# Design review: a minibinder against a DUF4139 domain-containing protein

The target was a bacterial DUF4139 domain-containing protein.

Target sequence: MREIVILIPDIDVEQNVEIDVRINGRKKTLKYRVELINWEGNDKQDRVTVLKHKINDYDKGWELVEIGAPSDHEIPLMFRKKSTTE

Starting binder: SNNFRVYVKPTPNGAYVIPLYGDDEASEEERAAAERRLREIAAERGATRLMLLRIRVDDDDIPEILVAELLSAQ

In silico complex, binder last:
């Protein structure tokens, strides 16, 4: 019962996504950030390096929760904002 | 007032949301149907940078992203 499918049109290269879900009067706020890593100009090994650096150097207030499907042009990374009490 | 309500922010062009209901987890057929419907909407819009998300949200659990896909116009 608790799945949602979302289509977000015209997503930016750095897109904050805040989702308020209300289920039977109970509210949950989900805070995500989508990063679109442009790697069109990188060969295969450079792409791995770019990805590792982006993930390893990312703001520690965010945690990586999903690596989306890659294309020839870019790869989406999805981060979730960490709570103060993990 | 006793249903799913979803607000996605910031979204300059809005978001399309299909909640999946049931006593158990959504079936694969229900998931596929929802994704097909959203892909049809994406095609009608002709947009070139769309993200499709499927998210599990439970009251007590950390939300899980089940699918994250960047759609291109074809």
């Amino acid at each position: 019962m608790r799945e949602i499918v979302i289509l977000i049109p015209d997503i930016d290269v750095e897109q904050n996504v805040e989702i308020d879900v209300r289920i039977n009067g109970r509210k949950k706020t989900l805070k995500y950030r989508v990063e679109l890593i442009n790697w069109e100009g990188n060969d295969k090994q450079d792409r791995v390096t770019v990805l590792k650096h982006k993930i390893n150097d990312y703001d520690k207030g965010w945690e990586l929760v999903e690596i989306g499907a890659p294309s020839d042009h870019e790869i989406p990374l999805m981060f979730r904002k960490k709570s103060t009490t993990e | 007032s006793n249903n799913f309500r979803v607000y996605v922010k910031p979204t300059p062009n809005g978001a399309y949301v299909i909640p999946l209901y049931g006593d158990d987890e959504a079936s694969e057929e229900e998931r596929a149907a929802a994704e097909r419907r959203l892909r049809e909407i994406a095609a009608e819009r002709g947009a070139t940078r769309l993200m499709l998300l499927r998210i599990r949200v439970d009251d007590d659990d950390i939300p899980e992203i089940l699918v994250a896909e960047l759609l291109s116009a074809q």

All structures and outcomes here were predicted computationally, and none was measured in a lab.

## 1. Ala26Leu, Arg31Lys, Asp61Pro

Predicted affinity fell with Ala26Leu, Arg31Lys and Asp61Pro, so the starting design remained the running best. Arg31, on the binder's helix, had formed a salt bridge with target Glu3, which loop residue Ala26 only grazed. In strand 4, the backbone of Asp61 had hydrogen-bonded to target Lys28. Proline could distort that strand, but the variant could not be placed reliably on the target, leaving the cause open.

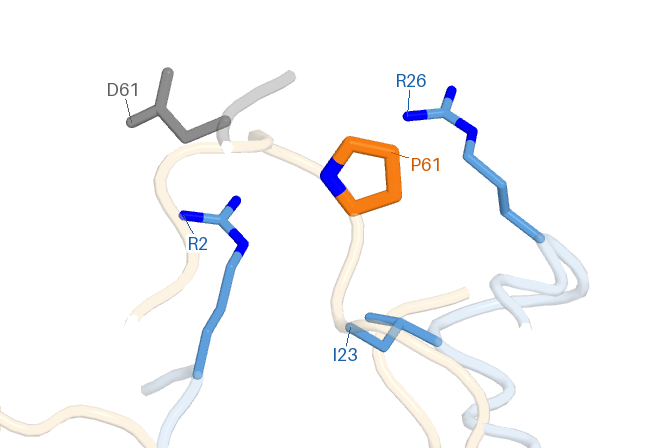
Asp61Pro overlaid on the earlier pose near target Arg2, Ile23 and Arg26, with the old side chain gray, the new one orange and target residues blue. Each close-up shows one of several predicted models, with close polar atoms joined by dashes; some don't hold up in repeat predictions, and the text doesn't count them.

## 2. Val57Ile, Ala68Leu

With Val57Ile and Ala68Leu, predicted affinity rose sharply, and this variant became the running best. In binder strand 3, Ile57 kept the backbone hydrogen bond to target Arg2 and added contacts with target Ile4, Val21 and Leu30. In strand 4, where alanine had scarcely reached the target, Leu68 lay against its Glu66, Gly68, Pro76 and Met78 and bonded to the backbone of its Ala69. Both larger side chains plausibly filled mostly nonpolar space, though their contributions were not separated.

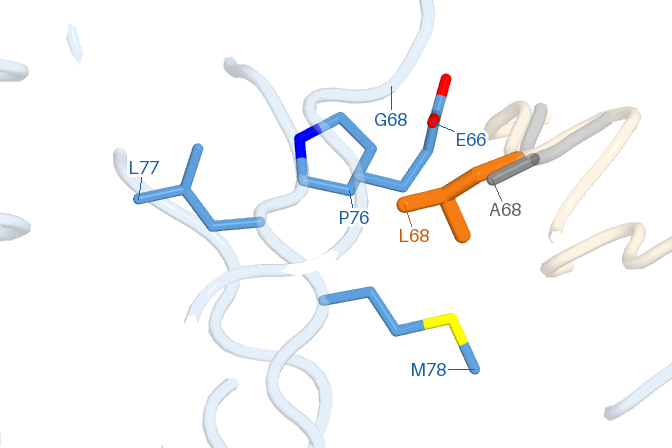
Ala68Leu with target Glu66, Gly68, Pro76, Leu77 and Met78.

## 3. Tyr16Phe, Leu50Phe, Asp58Leu

Tyr16Phe, Leu50Phe and Asp58Leu brought a rise in predicted affinity and were carried forward. Phe16 in binder strand 2 kept its backbone bond to target Leu7, while its packing moved from target Pro9 to Leu7. In strand 3, Phe50 covered both those residues as leucine had, and Leu58 gained contact with target Met1. Greater hydrophobic coverage may have outweighed a lost salt bridge between binder Asp59 and target Arg2.

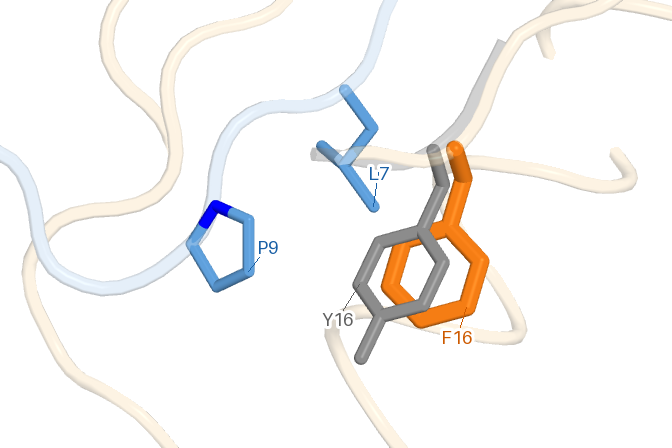
Tyr16Phe beside target Leu7 and Pro9.

## 4. Phe16Tyr, Glu69Arg

When Phe16Tyr was paired with Glu69Arg, predicted affinity fell steeply. Binder Tyr16 kept only the backbone bond to target Leu7. Position 69 in strand 4 left target Ala69 and formed salt bridges with target Glu18 and Asp20. These came in a shifted pose, in which binder Asn3 and Phe4 lost contacts, so the new charge pairs apparently did not make up for the rearrangement.

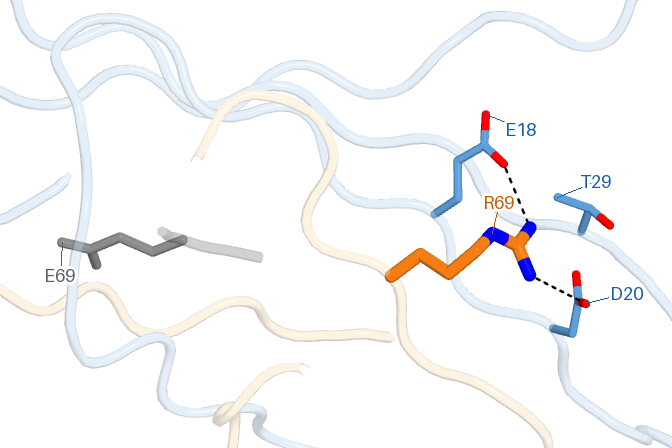
Glu69Arg near target Glu18, Asp20 and Thr29, with the old binder overlaid on the new pose.

## 5. Leu38Val, Glu69Met

Leu38Val with Glu69Met produced a large fall in predicted affinity. Leu38 had reached from the binder's helix to target Val5, Ile6 and Leu7, and Glu69 had rested against target Ala69. Valine is shorter and less suited to helices, which may have mattered, but there was no dependable model of the complex to check this against.

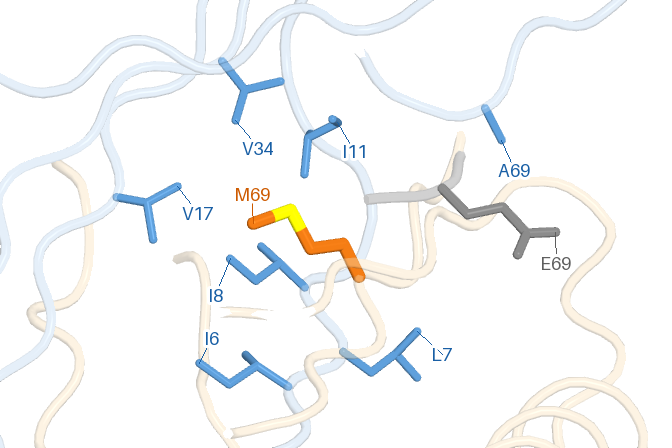
Glu69Met overlaid on the earlier pose, with target residues including Ile6, Ile8, Val34 and Ala69.

## 6. Ile18Val, Leu20Phe, Asp59Glu, Leu68Arg

The variant carrying Ile18Val, Leu20Phe, Asp59Glu and Leu68Arg fell far below the running best in predicted affinity. In binder strand 2, Val18 and Phe20 preserved the backbone bonds to target Val5 and Glu3, while loop position 59 lost only a marginal contact. Arg68 gave up all of leucine's contacts, suggesting that a long, charged side chain suited target Pro76 and Met78 poorly, although this mutation was not isolated.

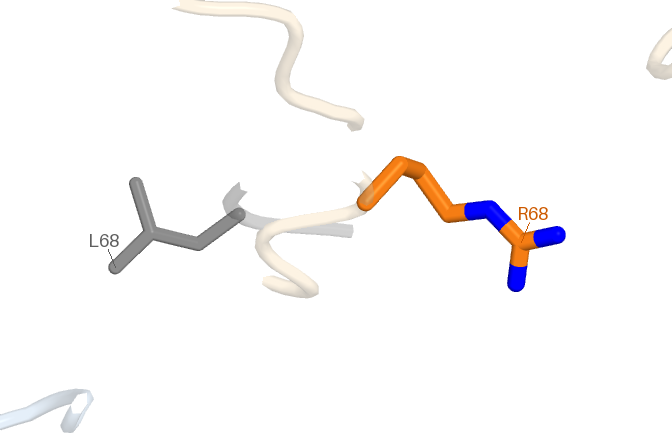
Leu68Arg with the old binder overlaid on the new pose and no target residue near enough to draw.

## 7. Asn2His, Ala15Tyr, Tyr21Gln, Arg49Phe

After Asn2His, Ala15Tyr, Tyr21Gln and Arg49Phe, predicted affinity fell sharply. The first three binder positions had made only glancing contact. Arg49 in strand 3, however, had paired with the backbone of target Asp10 and Ile11, leaned on Ile11 and Leu36, and formed a salt bridge with target Glu74. Phenylalanine cannot make that bridge, but without a reliable pose this remained only a possible cause.

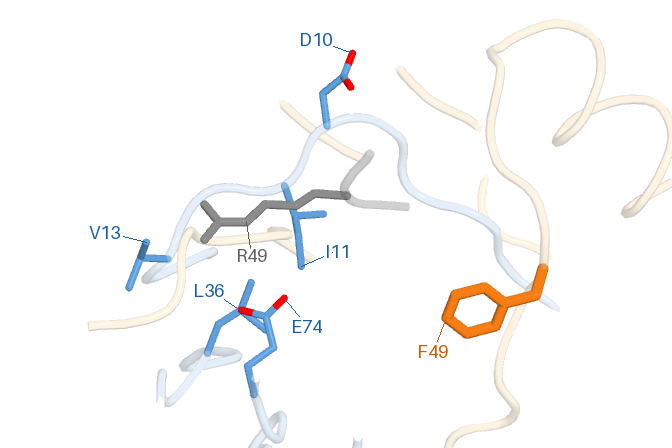
Arg49Phe overlaid on the earlier pose near target Asp10, Ile11, Leu36 and Glu74.

## 8. Asn3Asp, Phe4Leu, Lys9Ala

Asn3Asp, Phe4Leu and Lys9Ala led to a fall in predicted affinity. Phe4 in binder strand 1 had spanned target Arg2, Ile4, Val21 and Ile23, whereas leucine reached only Ile23. In the flanking loops, Asp3 and Ala9 kept their backbone bonds, but the salt bridge from Lys9 to target Glu18 disappeared. Losing the broad ring, the charge pair or both could explain the result.

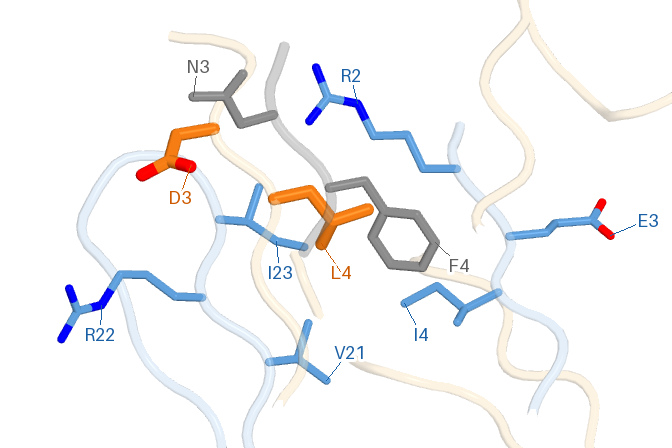
Phe4Leu and Asn3Asp with target Arg2 to Ile4 and Val21 to Ile23.

## 9. Thr48His, Arg56Trp

With Thr48His and Arg56Trp, predicted affinity fell by a wide margin. Binder loop position 48 still only brushed target Asp10. Trp56 in strand 3 lay against target Met1 and Glu3 as arginine had, but without the salt bridge to Glu3, and binder Gly22 lost its backbone bond to Met1. A looser hold on the target's N-terminus was plausible, though these changes did not clearly explain so large a fall.

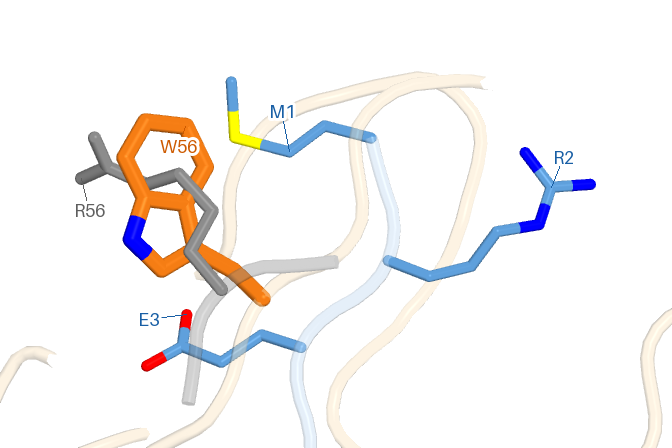
Arg56Trp beside target Met1, Arg2 and Glu3.

## 10. Leu20Phe, Leu68Arg

When Leu20Phe and Leu68Arg were tried as a pair, predicted affinity fell. Binder Phe20 added contact with target Met1, but Arg68 again left the patch around target Pro76 and Met78 uncontacted. The fall was smaller than in variant 6, suggesting that Ile18Val, Asp59Glu or both had added to the cost there.

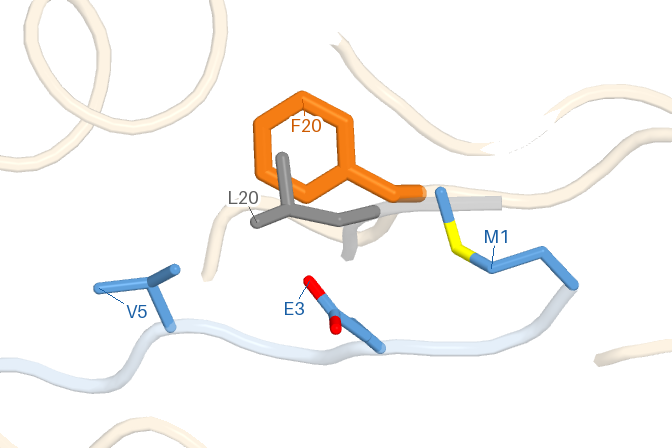
Leu20Phe with target Met1, Glu3 and Val5.

## 11. Phe16Tyr, Ile18Tyr, Leu58Asp, Leu70Arg

With Phe16Tyr, Ile18Tyr, Leu58Asp and Leu70Arg, predicted affinity rose, giving a new running best. In binder strand 4, Arg70 traded leucine's packing against target Ile11, Leu36 and Glu74 for a salt bridge to Glu74 and a hydrogen bond to the Ile11 backbone. Arginine's long, positive side chain suits such partners, but it could not be credited alone.

Binder Tyr18 kept the backbone bond to target Val5. Positions 16 and 58 returned to their starting residues, with Tyr16 against target Pro9 and the Asp58 backbone bonded to target Arg2. Phe16Tyr was tolerated here, which pointed toward Glu69Arg as the likelier problem in variant 4.

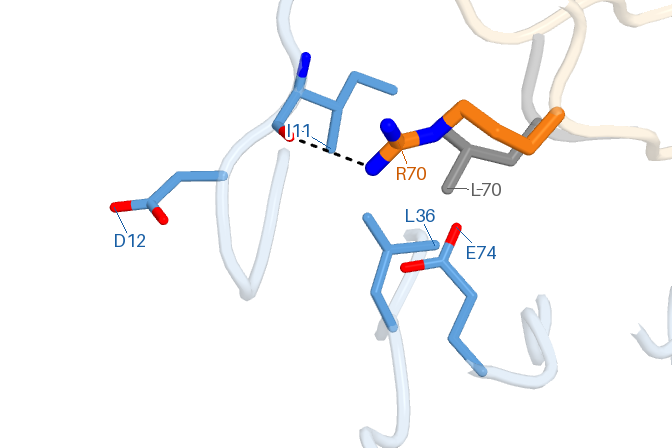
Leu70Arg with target Ile11, Asp12, Leu36 and Glu74.

## 12. Tyr18Glu, Gly22Ile, Ile55Leu

Tyr18Glu, Gly22Ile and Ile55Leu gave a steep fall in predicted affinity. Binder positions 18 and 22 lost their backbone bonds to target Val5 and Met1, and binder Leu20 paired with Val5 instead, suggesting that strand 2 had slipped out of register. Leu55 in strand 3 kept its bond to target Ile4 and reached target Met78, evidently without compensating.

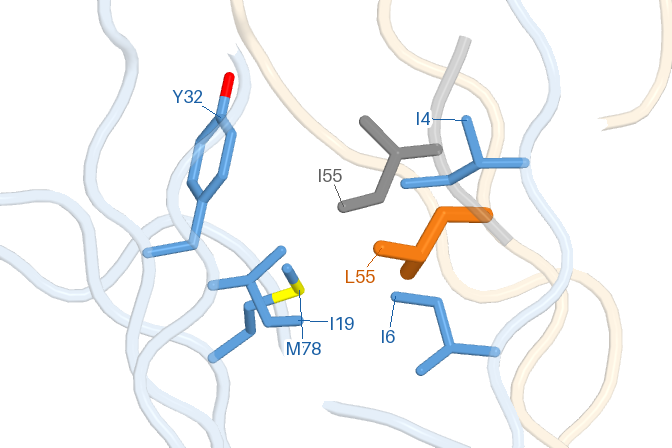
Ile55Leu among target Ile4, Ile6, Ile19, Tyr32 and Met78.

## 13. Leu20Val, Ala26Asp

For Leu20Val with Ala26Asp, predicted affinity fell. The shorter Val20 retained the binder's backbone bond to target Glu3 but no longer packed against it. In the following loop, Asp26 lost alanine's contact with target Met1. Both mutations reduced coverage of the target's N-terminus, which may explain the decline.

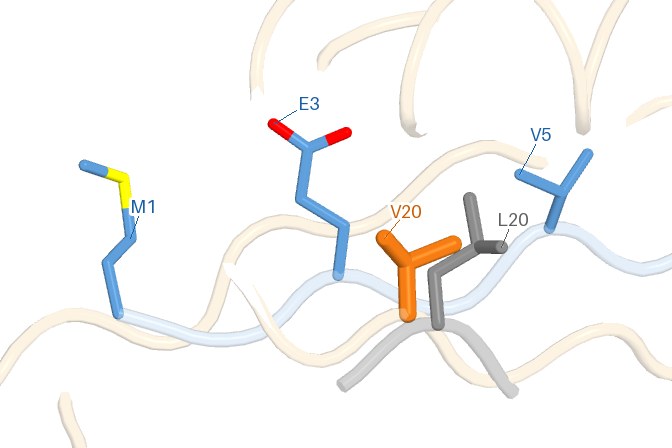
Leu20Val near target Met1, Glu3 and Val5.

## 14. Ile57Val, Ile65Leu, Leu68Val

Ile57Val, Ile65Leu and Leu68Val together made predicted affinity fall. Binder Val57 lost target Val21, though it gained other contacts. In strand 4, Leu65 exchanged target Tyr32, Glu66 and Met78 for Pro76, and Val68 reached only target Leu36 and Pro76, losing the backbone bond to target Ala69. All three side chains stayed hydrophobic, so length and branching appeared to matter too.

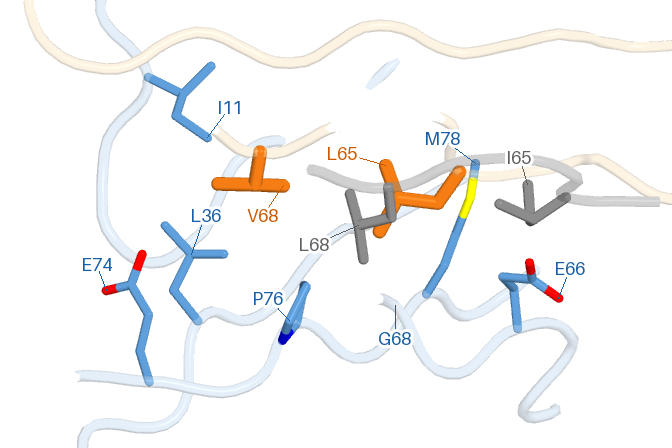
Leu68Val and Ile65Leu near target Leu36, Glu66, Pro76 and Met78, with the old binder overlaid on the new pose.

## 15. Thr11Gln, Tyr18Ala, Ala47Phe, Asp59Tyr

On introducing Thr11Gln, Tyr18Ala, Ala47Phe and Asp59Tyr, predicted affinity fell heavily. In the binder's loops, Gln11 gained hydrogen bonds to target Gln15 and Asn16, Tyr59 engaged target Arg2 and Ile23, and Phe47 stayed against target Pro9. Ala18 kept its backbone bond. Binder Asn13 and Tyr21 lost contacts with target Asp10 and Arg2, but overall the contacts did not explain the size of the fall.

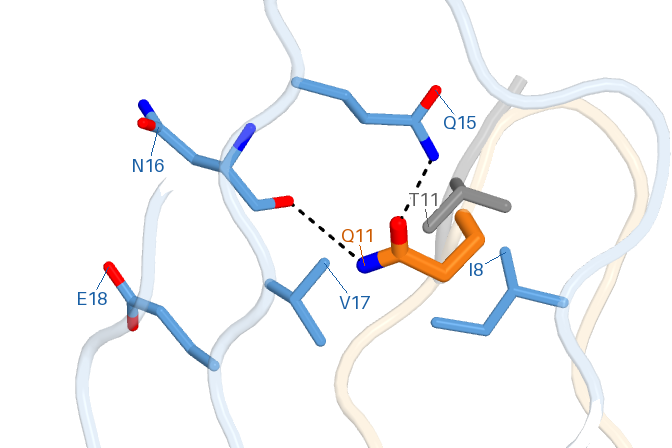
Thr11Gln with target Ile8 and Gln15 to Glu18.

## 16. Asn3Gln, Val17Phe, Met51Tyr, Leu68Met

Combining Asn3Gln, Val17Phe, Met51Tyr and Leu68Met caused a large fall in predicted affinity. The pose moved, binder Gln3 lost the backbone bond to target Asn24, and Phe17 in strand 2 lost target Ile6. Tyr51 in strand 3 lay against target Asp10 instead of Ile11, Leu36 and Pro76, while Met68 retained only target Met78. The aromatic rings may have been too bulky for the nonpolar sites that valine and methionine had occupied.

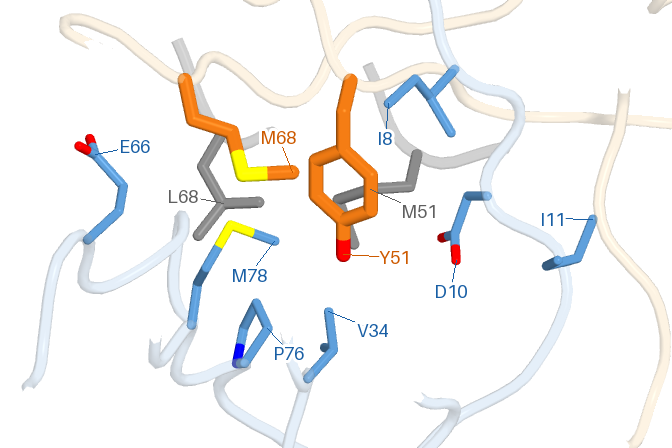
Leu68Met and Met51Tyr with target residues including Asp10, Ile11, Pro76 and Met78.

## 17. Tyr7His, Gly14Tyr, Arg31Asn, Thr48Lys

With Tyr7His, Gly14Tyr, Arg31Asn and Thr48Lys, predicted affinity fell sharply. His7 in binder strand 1 lost the backbone bond to target Asp20, and neutral Asn31 touched target Glu3 without a salt bridge. Loop positions 14 and 48 lost their faint contacts. The binder also shifted and lost contacts at Asn3 and Phe4, consistent with strand 1 loosening, though no single mutation could be blamed.

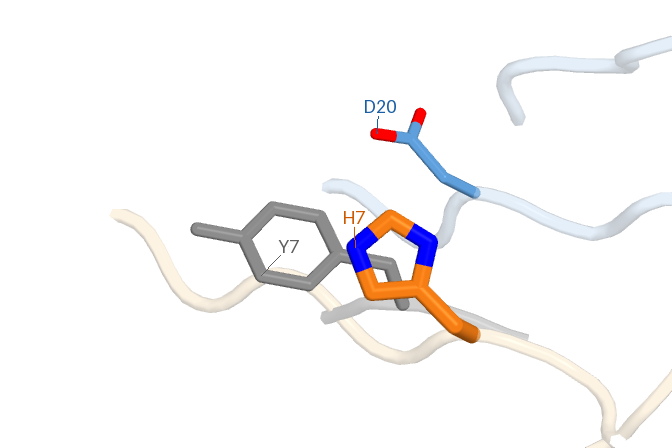
Tyr7His beside target Asp20.

## 18. Asn3Trp, Phe4Asp, Leu38Trp, Asp59Trp

Asn3Trp, Phe4Asp, Leu38Trp and Asp59Trp resulted in a steep fall in predicted affinity. Binder Asp4 lost all of phenylalanine's contacts, as might be expected for a charge facing target Ile4, Val21 and Ile23. On the helix, Trp38 kept only target Val5. Trp3 and Trp59 both reached target Arg2, but in an altered pose lacking strand 1's backbone bonds to target Asp20 and Arg22.

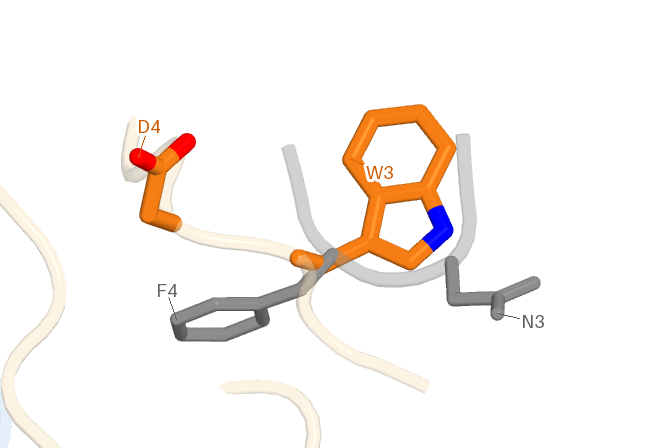
Phe4Asp and Asn3Trp with the old binder overlaid on the new pose and no target residue within drawing range.

## The final design

Variant 11 was the best overall, with a confidently modelled interface and predicted affinity far above that of the start. Its net mutations were Ile18Tyr, Leu50Phe, Val57Ile, Ala68Leu and Leu70Arg.

Final binder: SNNFRVYVKPTPNGAYVYPLYGDDEASEEERAAAERRLREIAAERGATRFMLLRIRIDDDDIPEILVLERLSAQ

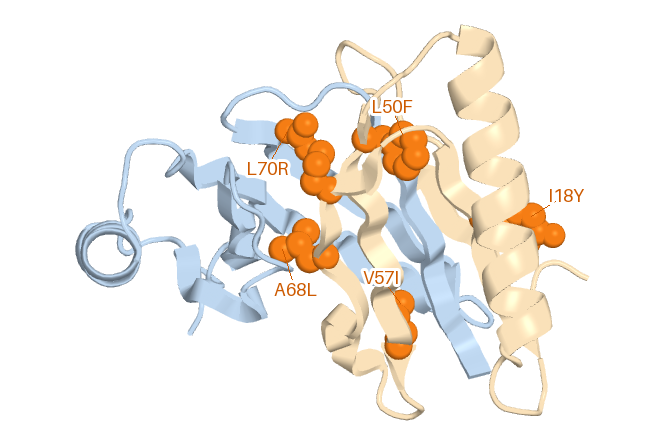
The final complex, with the target pale blue, the binder pale orange and side chains that differ from the start as orange spheres.

## What this target wants from a binder

The predictions favored backbone pairing, with binder strand 1 and its flanks along target Glu18 to Asn24, and strands 2 and 3 along the target's N-terminal segment.

On that framework they favored closely fitted hydrophobic side chains: Phe4 and Ile57 at target Val21 and Ile23, Leu38 and Phe50 at target Leu7, and Met51, Ile65 and Leu68 around target Pro76 and Met78. Leu68 arrived with Ile57 in the largest gain, and every variant replacing it fared worse, always alongside other mutations. The best design also placed positive charges against acidic residues, with Arg31 at target Glu3 and Arg49 and Arg70 at target Glu74.

The predictions disfavored variants that shortened or charged the main hydrophobic anchors, put bulky rings at binder positions 17, 38 or 51, removed those arginines, or disturbed the strand pairing. Because mutations came in groups, these preferences remained inferences, but new contacts never rescued predicted affinity when the pose shifted.